Target, a stress-response A/B barrel domain-containing protein from Pseudomonadota (possibly one domain of it): MIHHLVLWQVRDDVADKAATLAEFKQRLEALIPLIPEIRLLRVGINELEGPTASDIALISSFNSWDDLDAYQNHPAHQEVVAFVKGVASERRAVDWAD

Starting antibody Fv, with each chain numbered sequentially: VH: EVQLVESGGGLVQPGGSLRLSCAASGFTLRNDDMSWVRQAPGKGLEWVSVIKERDKAYYADSVKGRFTISRHNSKNTLYLQMNSLRAEDTAVYYCAREFWIEDVWGQGTTVTVSS VL: DIVMTQSPSFLSASVGDRVTITCRASQGIANSLAWYQQKPGKAPKLLIYAASILQSGVPSRFSGSGSGTEFTLTISSLQPEDFATYYCQQDFNPTSQTFGQGTKLEIK

Predicted starting complex, target first:
């Protein structure tokens, strides 16, 4: 089982950050019925302020590294990447197997 | 300051090999998508190769099977191994980092493939 | 591969002019398009990413628009430093990130 965790920050200059985060979450969750390689996909919007806080998180799981690659190269995922590039200022990721 | 510096260009005969290097400073190269882009004399930009997460590498059809992109994490350096070179590979080769709020290109290194 | 076609290939204009350059993709690429400026002997410089977002430090006279297959770069009032070659690039296909053929903008 491969786990893929991603944290993003949203740009300071977005017009409506709450609406942006809601759309970000909705677009990520919409991948679940479209990408059969997804075993788990959960999105969380940060609720606790602090100097080290990110704005939004993805927790996802896949059966193999090849399935993670298929997810990342999927056209539906690329539509989400296009949206993310317009609103995000930072991305951090951790990938591991267990 | 974020910087990329290419090296390893030169004159080589057809069928020869060269290895280009791109030294990165001011960021950790392993964390970003990295590309090679080339420009033949008097011509436009041509994408050559990208290395992505987990060192997944992709190539333009014109170089596939002949070129290998790689990186060395402890040296913070990107490489392009070019084998079976042809006259049409003559170009300035740029390395570049794609980042959402910042674009960084090296100065380029010149490869000339000529008898 | 996704073919990127720029129009026009050459453009002659005067300082103060409004200029538009068009880029067309052979298939839909959403907003996954960047615009670059390149001056002779220099590396390309990113101007606009995600079709319409201005890169930090780029003057506001540059703007981008479009989605899907048709994209436009606009310079609202040309300055002497804007005479250069301009390229579009798609990165919608993460494994083949093609450029347009370029548009050379020359002083009239």
């Amino acid at each position: 089982m491969i786990h893929h965790l991603v944290l993003w920050q949203v740009r300071d200059d977005v017009a409506d950050k709450a609406a942006t985060l809601a759309e970000f979450k909705q677009r990520l969750e919409a991948l679940i019925p479209l990408i059969p390689e997804i075993r788990l996909l959960r999105v969380g919007i940060n609720e606790l302020e602090g100097p080290t806080a990110s704005d939004i998180a993805l927790i996802s799981s896949f059966n193999s590294w090849d399935d993670l690659d298929a997810y990342q190269n999927h056209p539906a995922h690329q539509e989400v990447v296009a949206f993310v590039k317009g609103v995000a200022s930072e991305r951090r990721a951790v990938d591991w197997a267990d | 300051e974020v910087q990329l510096v290419e090296s390893g260009g030169g004159l080589v005969q057809p069928g020869g090999s060269l290895r280009l290097s791109c030294a990165a400073s001011g960021f950790t190269l392993r964390n970003d998508d990295m590309s090679w882009v080339r420009q033949a004399p008097g011509k436009g930009l041509e994408w050559v190769s990208v290395i992505k997460e987990r060192d997944k590498a992709y190539y333009a059809d014109s170089v596939k099977g002949r070129f290998t992109i790689s990186r060395h994490n402890s040296k913070n350096t990107l490489y392009l191994q070019m084998n079976s070179l042809r006259a049409e590979d003559t170009a300035v080769y740029y390395c570049a980092r794609e980042f959402w709020i910042e674009d960084v290109w090296g100065q380029g290194t010149t490869v000339t493939v000529s008898s | 591969d996704i073919v990127m076609t720029q129009s026009p290939s050459f453009l002659s204009a005067s300082v103060g002019d409004r200029v538009t350059i068009t880029c067309r993709a052979s298939q839909g690429i959403a907003n996954s398009l960047a615009w670059y400026q390149q001056k002779p002997g220099k590396a390309p410089k990113l101007l606009i990413y995600a079709a319409s977002i201005l890169q930090s430090g780029v003057p506001s006279r540059f703007s981008g628009s479009g989605s899907g297959t048709e994209f436009t770069l606009t310079i609202s009032s040309l300055q002497p430093e804007d005479f250069a070659t301009y390229y579009c690039q798609q990165d919608f296909n993460p494994t083949s990130q093609t450029f347009g053929q370029g548009t050379k903008l020359e002083i009239k």

The site spans a helical stretch of the target from W65 to G86, strand residues W8 and S89 to R92, and loop residues R11 and A88. All structures and binding effects here are computed, not measured.

## Variant 1

Do heavy E53->Q, heavy W100->F and light N93->S raise, lower or preserve binding? In CDR-H2, E53 hydrogen-bonds to target Q72 and pairs with R91, but lies near the like-charged D95. In CDR-H3, W100 packs on target V84, K85, A88 and R91. N93 has no lasting contact.

Result: They raise predicted binding, and this becomes the parent sequence. Heavy F100 lies against target V84 and A88 through R91, Q53 only grazes Q72 and D95, and light S93 stays free. A better ring fit or relief of charge repulsion may contribute.

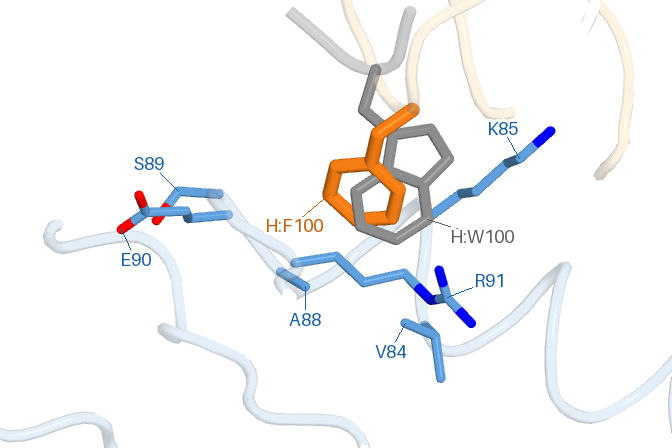
Heavy W100->F beside target V84, K85 and A88 to R91, with the old binder overlaid on the new pose (old side chain gray, new orange, target blue). Dashes in these pictures mark polar contacts in a single prediction; the description keeps to bonds found in a majority of the models.

## Variant 2

How do light N31->Y and Y49->V affect the favourability of binding? N31, in CDR-L1, rests on target A82 and hydrogen-bonds to its backbone. Framework Y49 brushes target R11 and K85.

Result: It drops sharply in the prediction. Light V49 packs on target K85, but Y31 only skims R27 and A82, and heavy F100 leaves V84. Losing the small amide's hydrogen bond is a plausible cost.

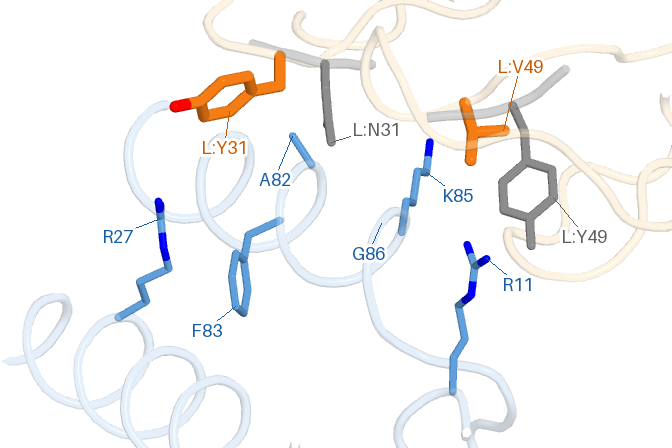
Light N31->Y and Y49->V with target R11, R27, A82, F83, K85 and G86.

## Variant 3

Is binding compromised by heavy F100->S and light N31->D? F100 covers target V84 and A88 through R91, while N31 bonds to the A82 backbone.

Result: Yes, severely, in the model. Heavy S100 holds no contact, and light D31 loses the hydrogen bond. Serine is probably too small to replace the ring, and aspartate lacks asparagine's hydrogen-bond donor.

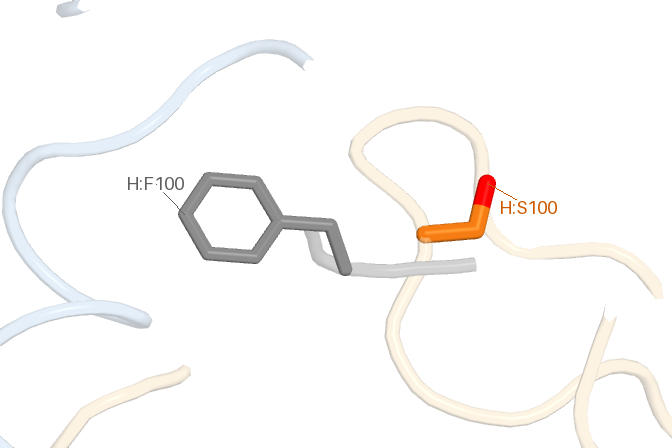
Heavy F100->S, with the old binder overlaid on the new pose and no target residue near enough to draw.

## Variant 4

Do light D91->E and P94->W strengthen, weaken or preserve binding? In CDR-L3, D91 forms a salt bridge with target K85, and P94 sits against N73 and Q78.

Result: They weaken predicted binding. Light E91 keeps the bridge, while W94 trades target Q78 for Q72 and hydrogen-bonds to N73. These contacts do not readily explain the decline.

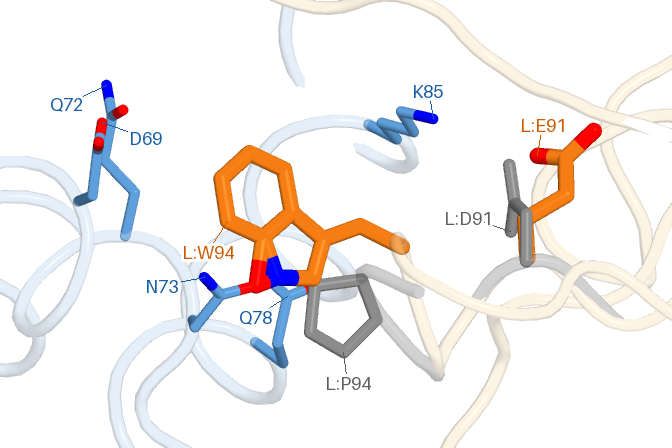
Light P94->W and D91->E with target D69, Q72, N73, Q78 and K85.

## Variant 5

What do heavy R54->K and F100->L do to the favourability of binding? R54, in CDR-H2, packs on target W65 and pairs with D69. F100 lies along the target's strand.

Result: Computed favourability falls steeply. Heavy K54 keeps target W65, but both it and heavy K56 lose their bridges to D69. Heavy L100 only brushes target K85 and A88. Keeping charge and hydrophobicity seems insufficient without the shapes of arginine and phenylalanine.

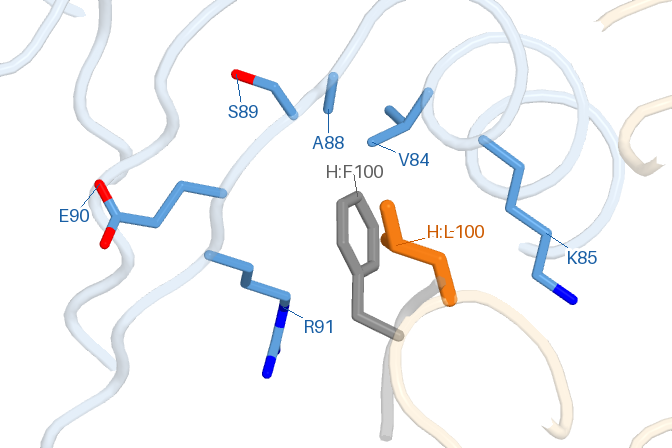
Heavy F100->L with target V84, K85 and A88 to R91.

## Variant 6

Do heavy F100->I and I101->V compromise binding? F100 spans target V84 and A88 through R91, and I101 lightly touches A88 and S89.

Result: Yes, predicted binding suffers. Heavy I100 packs only on target K85, and V101 loses touch. The shorter, branched side chains probably cannot reach across the strand.

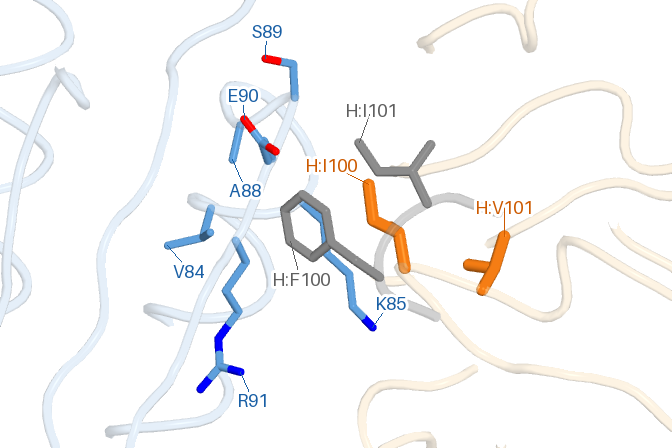
Heavy F100->I and I101->V with target V84, K85 and A88 to R91.

## Variant 7

Is binding raised, lowered or preserved by heavy I101->P, light N31->F and light P94->F? I101 grazes target A88 and S89, N31 bonds to A82, and P94 meets N73 and Q78.

Result: Predicted binding is much lower. The model finds no reliable placement, so contacts offer no explanation. Proline might distort CDR-H3, and phenylalanine cannot supply light N31's hydrogen bond.

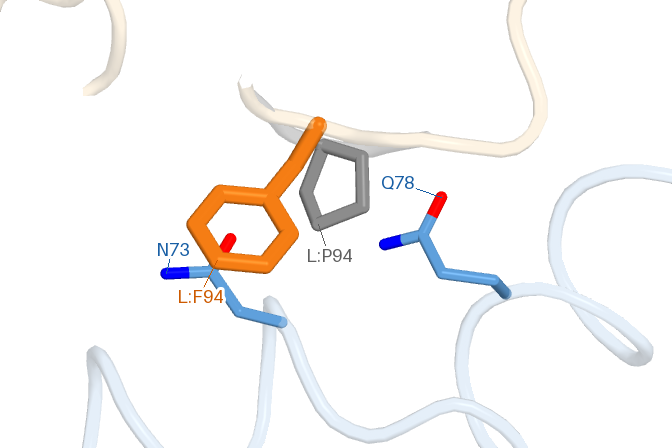
Light P94->F with target N73 and Q78.

## Variant 8

How does favourability respond to heavy F99->Q, light S32->Q and light A50->G? F99 brushes target R91, S32 brushes A82, and A50, in CDR-L2, packs on K85.

Result: It goes down greatly in the model. The binder shifts, with light Q32 against target A82, G50 out of contact, and heavy Q99 skimming K85 and R91. Heavy E98 and I101 gain hydrogen bonds to target K85, but heavy F100 leaves V84 and light F92 leaves Q78 and E79. That lost aromatic packing may outweigh the gains.

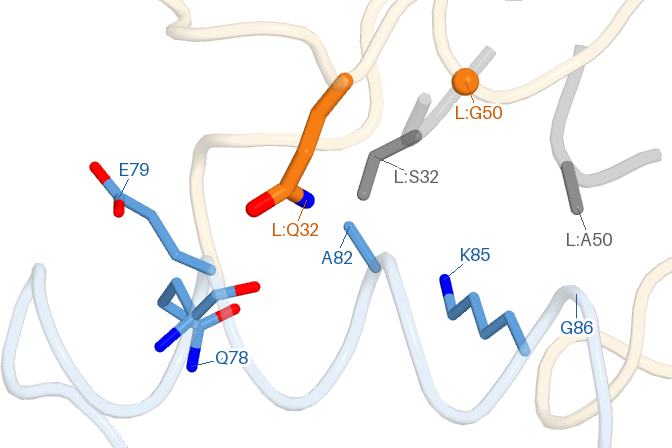
Light S32->Q and A50->G with target Q78, E79, A82, K85 and G86.

## Variant 9

Do light Y49->N and F92->Y impair binding? Y49 just reaches target R11 and K85, while F92, in CDR-L3, rests on Q78 and E79.

Result: Yes, binding is predicted to weaken. Light N49 loses contact. Light Y92 keeps target Q78 and hydrogen-bonds to E79, and heavy E98 gains a bridge to K85. The cause is unclear, though exposed polar bonds often add little because water competes for them.

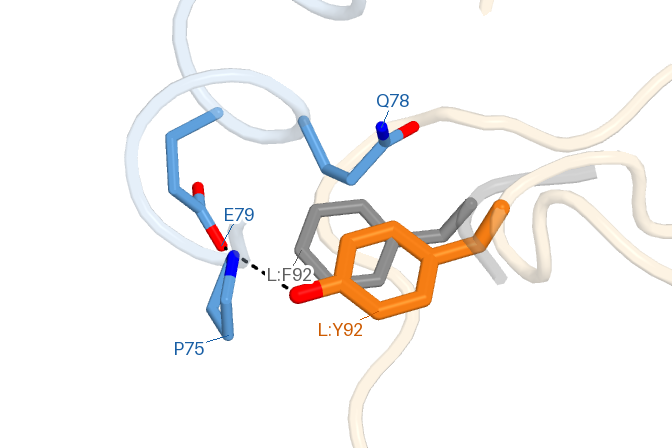
Light F92->Y with target P75, Q78 and E79.

## Variant 10

Do heavy F100->L, light Y49->R and light D91->T raise, lower or maintain binding? F100 covers target V84 and the strand, Y49 grazes R11 and K85, and D91 pairs with K85.

Result: They lower modelled binding. Heavy L100 packs on target K85, A88, E90 and R91 but misses V84 and S89. Light T91 loses the bridge, although heavy E98 forms one, and light R49 skims target R11, K85 and A88. Removing an acid and adding a base probably suits this positive patch poorly.

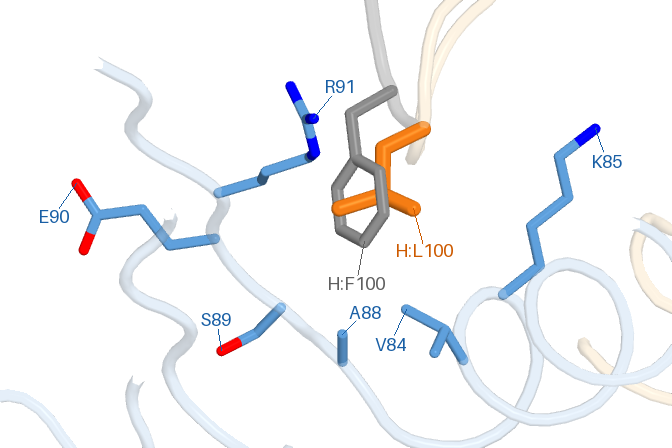
Heavy F100->L with target V84, K85 and A88 to R91.

## Variant 11

How is favourability affected by light A50->G and P94->R? A50 touches target K85, and P94 packs on N73 and Q78.

Result: It declines in the prediction. Light R94 meets target Q72 and hydrogen-bonds to N73, and the light F92 backbone bonds to Q78. However, light G50 loses target K85 and heavy F100 loses V84. Removing alanine's methyl group may loosen the fit.

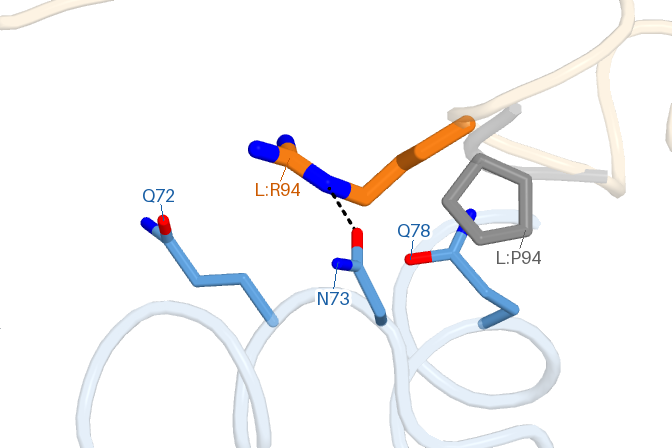
Light P94->R with target Q72, N73 and Q78.

## Variant 12

Is binding compromised by heavy R54->N, heavy F100->L and light P94->T? R54 engages target W65 and D69, F100 covers the strand, and P94 meets N73 and Q78.

Result: Yes, predicted binding is far weaker. Heavy N54 only grazes target D69 and Q72, K56 loses its bridge, and L100 retains just A88 and E90. New hydrogen bonds, from light T94 to target N73 and heavy Q53 to target R91, apparently cannot compensate.

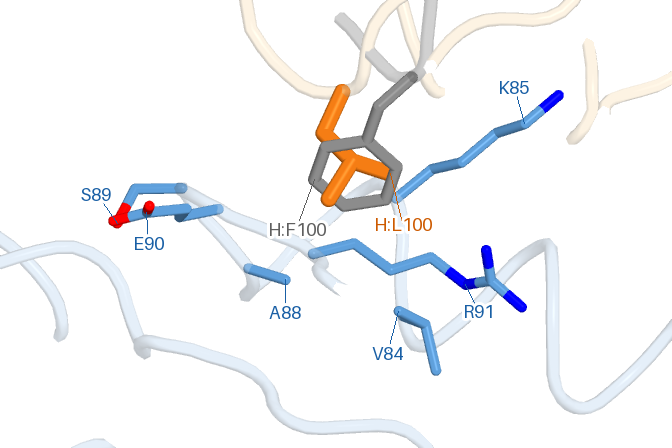
Heavy F100->L with target V84, K85 and A88 to R91.

## Variant 13

Do heavy R54->V and light S32->H increase, reduce or preserve binding? R54 lies on target W65 and pairs with D69, while S32 barely reaches A82.

Result: They reduce computed binding. Heavy V54 touches only target D69, while heavy K52 and K56 bridge to D69 and D66 respectively. Light H32 packs on target Q78 and V81 and bonds to the Q78 backbone, but light F92 loses E79. The lysines may replace arginine's charge without replacing its packing.

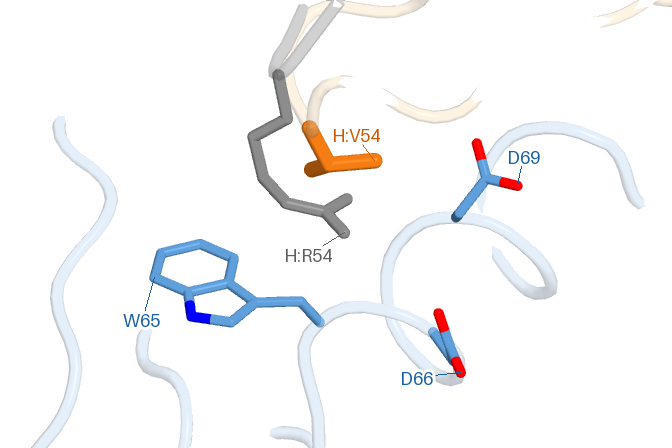
Heavy R54->V with target W65, D66 and D69.

## Variant 14

What happens to favourability with light S32->E and P94->S? S32 skims target A82, and P94 rests on N73 and Q78.

Result: It is predicted to fall sharply. No dependable pose emerges, so the reason is uncertain. Glutamate may sit badly against the target helix, and serine may loosen CDR-L3.

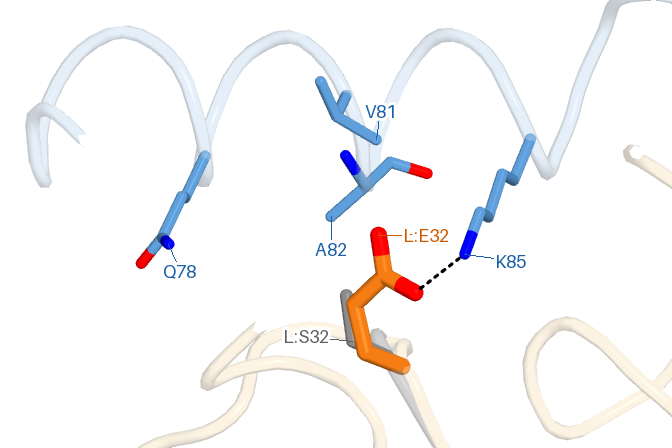
Light S32->E with target Q78, V81, A82 and K85.

## Variant 15

Do heavy D103->Y and light P94->R compromise binding? D103, in CDR-H3, has no lasting target contact, while P94 packs on target N73 and Q78.

Result: No, they strengthen predicted binding, and this becomes the parent sequence. Light R94 packs on target Q72, N73 and Q78 and hydrogen-bonds to N73. Heavy Y103 only brushes target K85, but heavy E98 now bridges to that lysine and I101 packs on it. Heavy R54 adds a bridge to target D66. Tyrosine may reposition CDR-H3, and since light R94 also appeared in the less favoured variant 11, its value is not established alone.

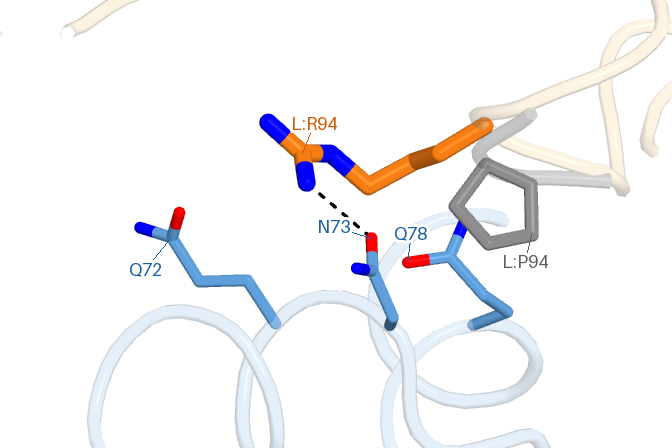
Light P94->R with target Q72, N73 and Q78.

## Variant 16

Do heavy E98->N, light S32->W and light R94->L raise, lower or preserve binding? E98 pairs with target K85, S32 grazes A82, and R94 spans Q72, N73 and Q78.

Result: They lower predicted binding. Heavy N98 loses the bridge, and light L94 keeps only target N73. Light W32 covers target Q78, V81, A82 and K85, but heavy F100 moves from S89 and E90 toward V81, and light F92 leaves E79. The bulky tryptophan may displace both rings.

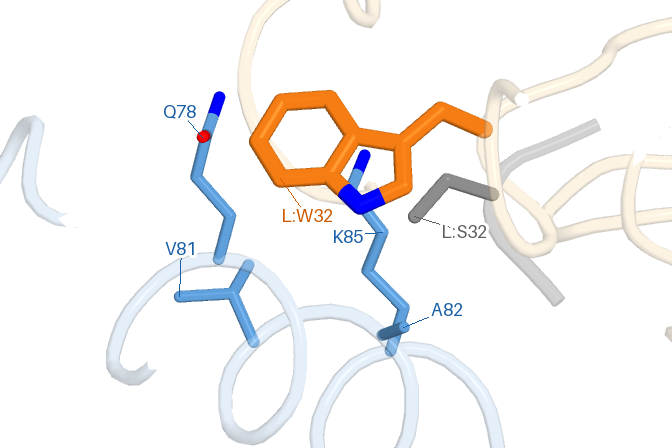
Light S32->W with target Q78, V81, A82 and K85.

## What the target wants

The best design is variant 15, carrying heavy E53->Q, W100->F and D103->Y with light N93->S and P94->R. It is predicted to bind far better than the start, with moderate confidence in the interface.

Its sequence: VH: EVQLVESGGGLVQPGGSLRLSCAASGFTLRNDDMSWVRQAPGKGLEWVSVIKQRDKAYYADSVKGRFTISRHNSKNTLYLQMNSLRAEDTAVYYCAREFFIEYVWGQGTTVTVSS VL: DIVMTQSPSFLSASVGDRVTITCRASQGIANSLAWYQQKPGKAPKLLIYAASILQSGVPSRFSGSGSGTEFTLTISSLQPEDFATYYCQQDFSRTSQTFGQGTKLEIK

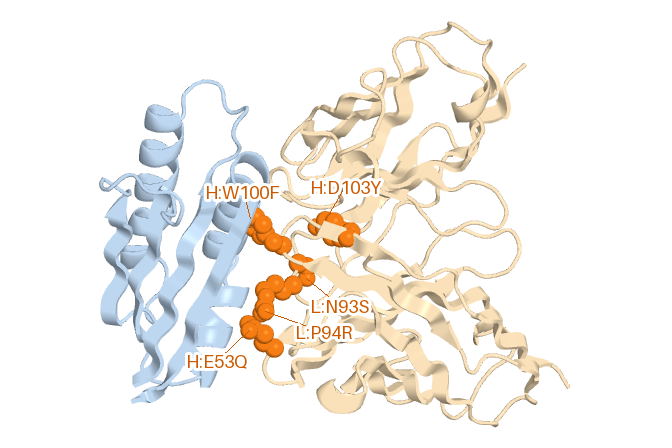
The final complex, with the target pale blue, the binder pale orange and the changed side chains as orange spheres.

The predictions favor phenylalanine at heavy 100, lying across target V84, K85 and A88 through R91. They favor arginine at heavy 54 against target W65, D66 and D69, supported by heavy K56, and acids at heavy 98 and light 91 to pair with target K85. Along the target helix, they favor light N31 bonding to the A82 backbone, light F92 on Q78 and E79, and, alongside heavy Y103, light R94 reaching Q72 and N73.

Every variant combines changes, so individual effects remain inferences. Still, the predictions disfavor small or aliphatic residues at heavy 100, replacing heavy R54 or light N31, enlarging light S32, and trimming light Y49 or A50. New contacts seem to help little when established packing is lost.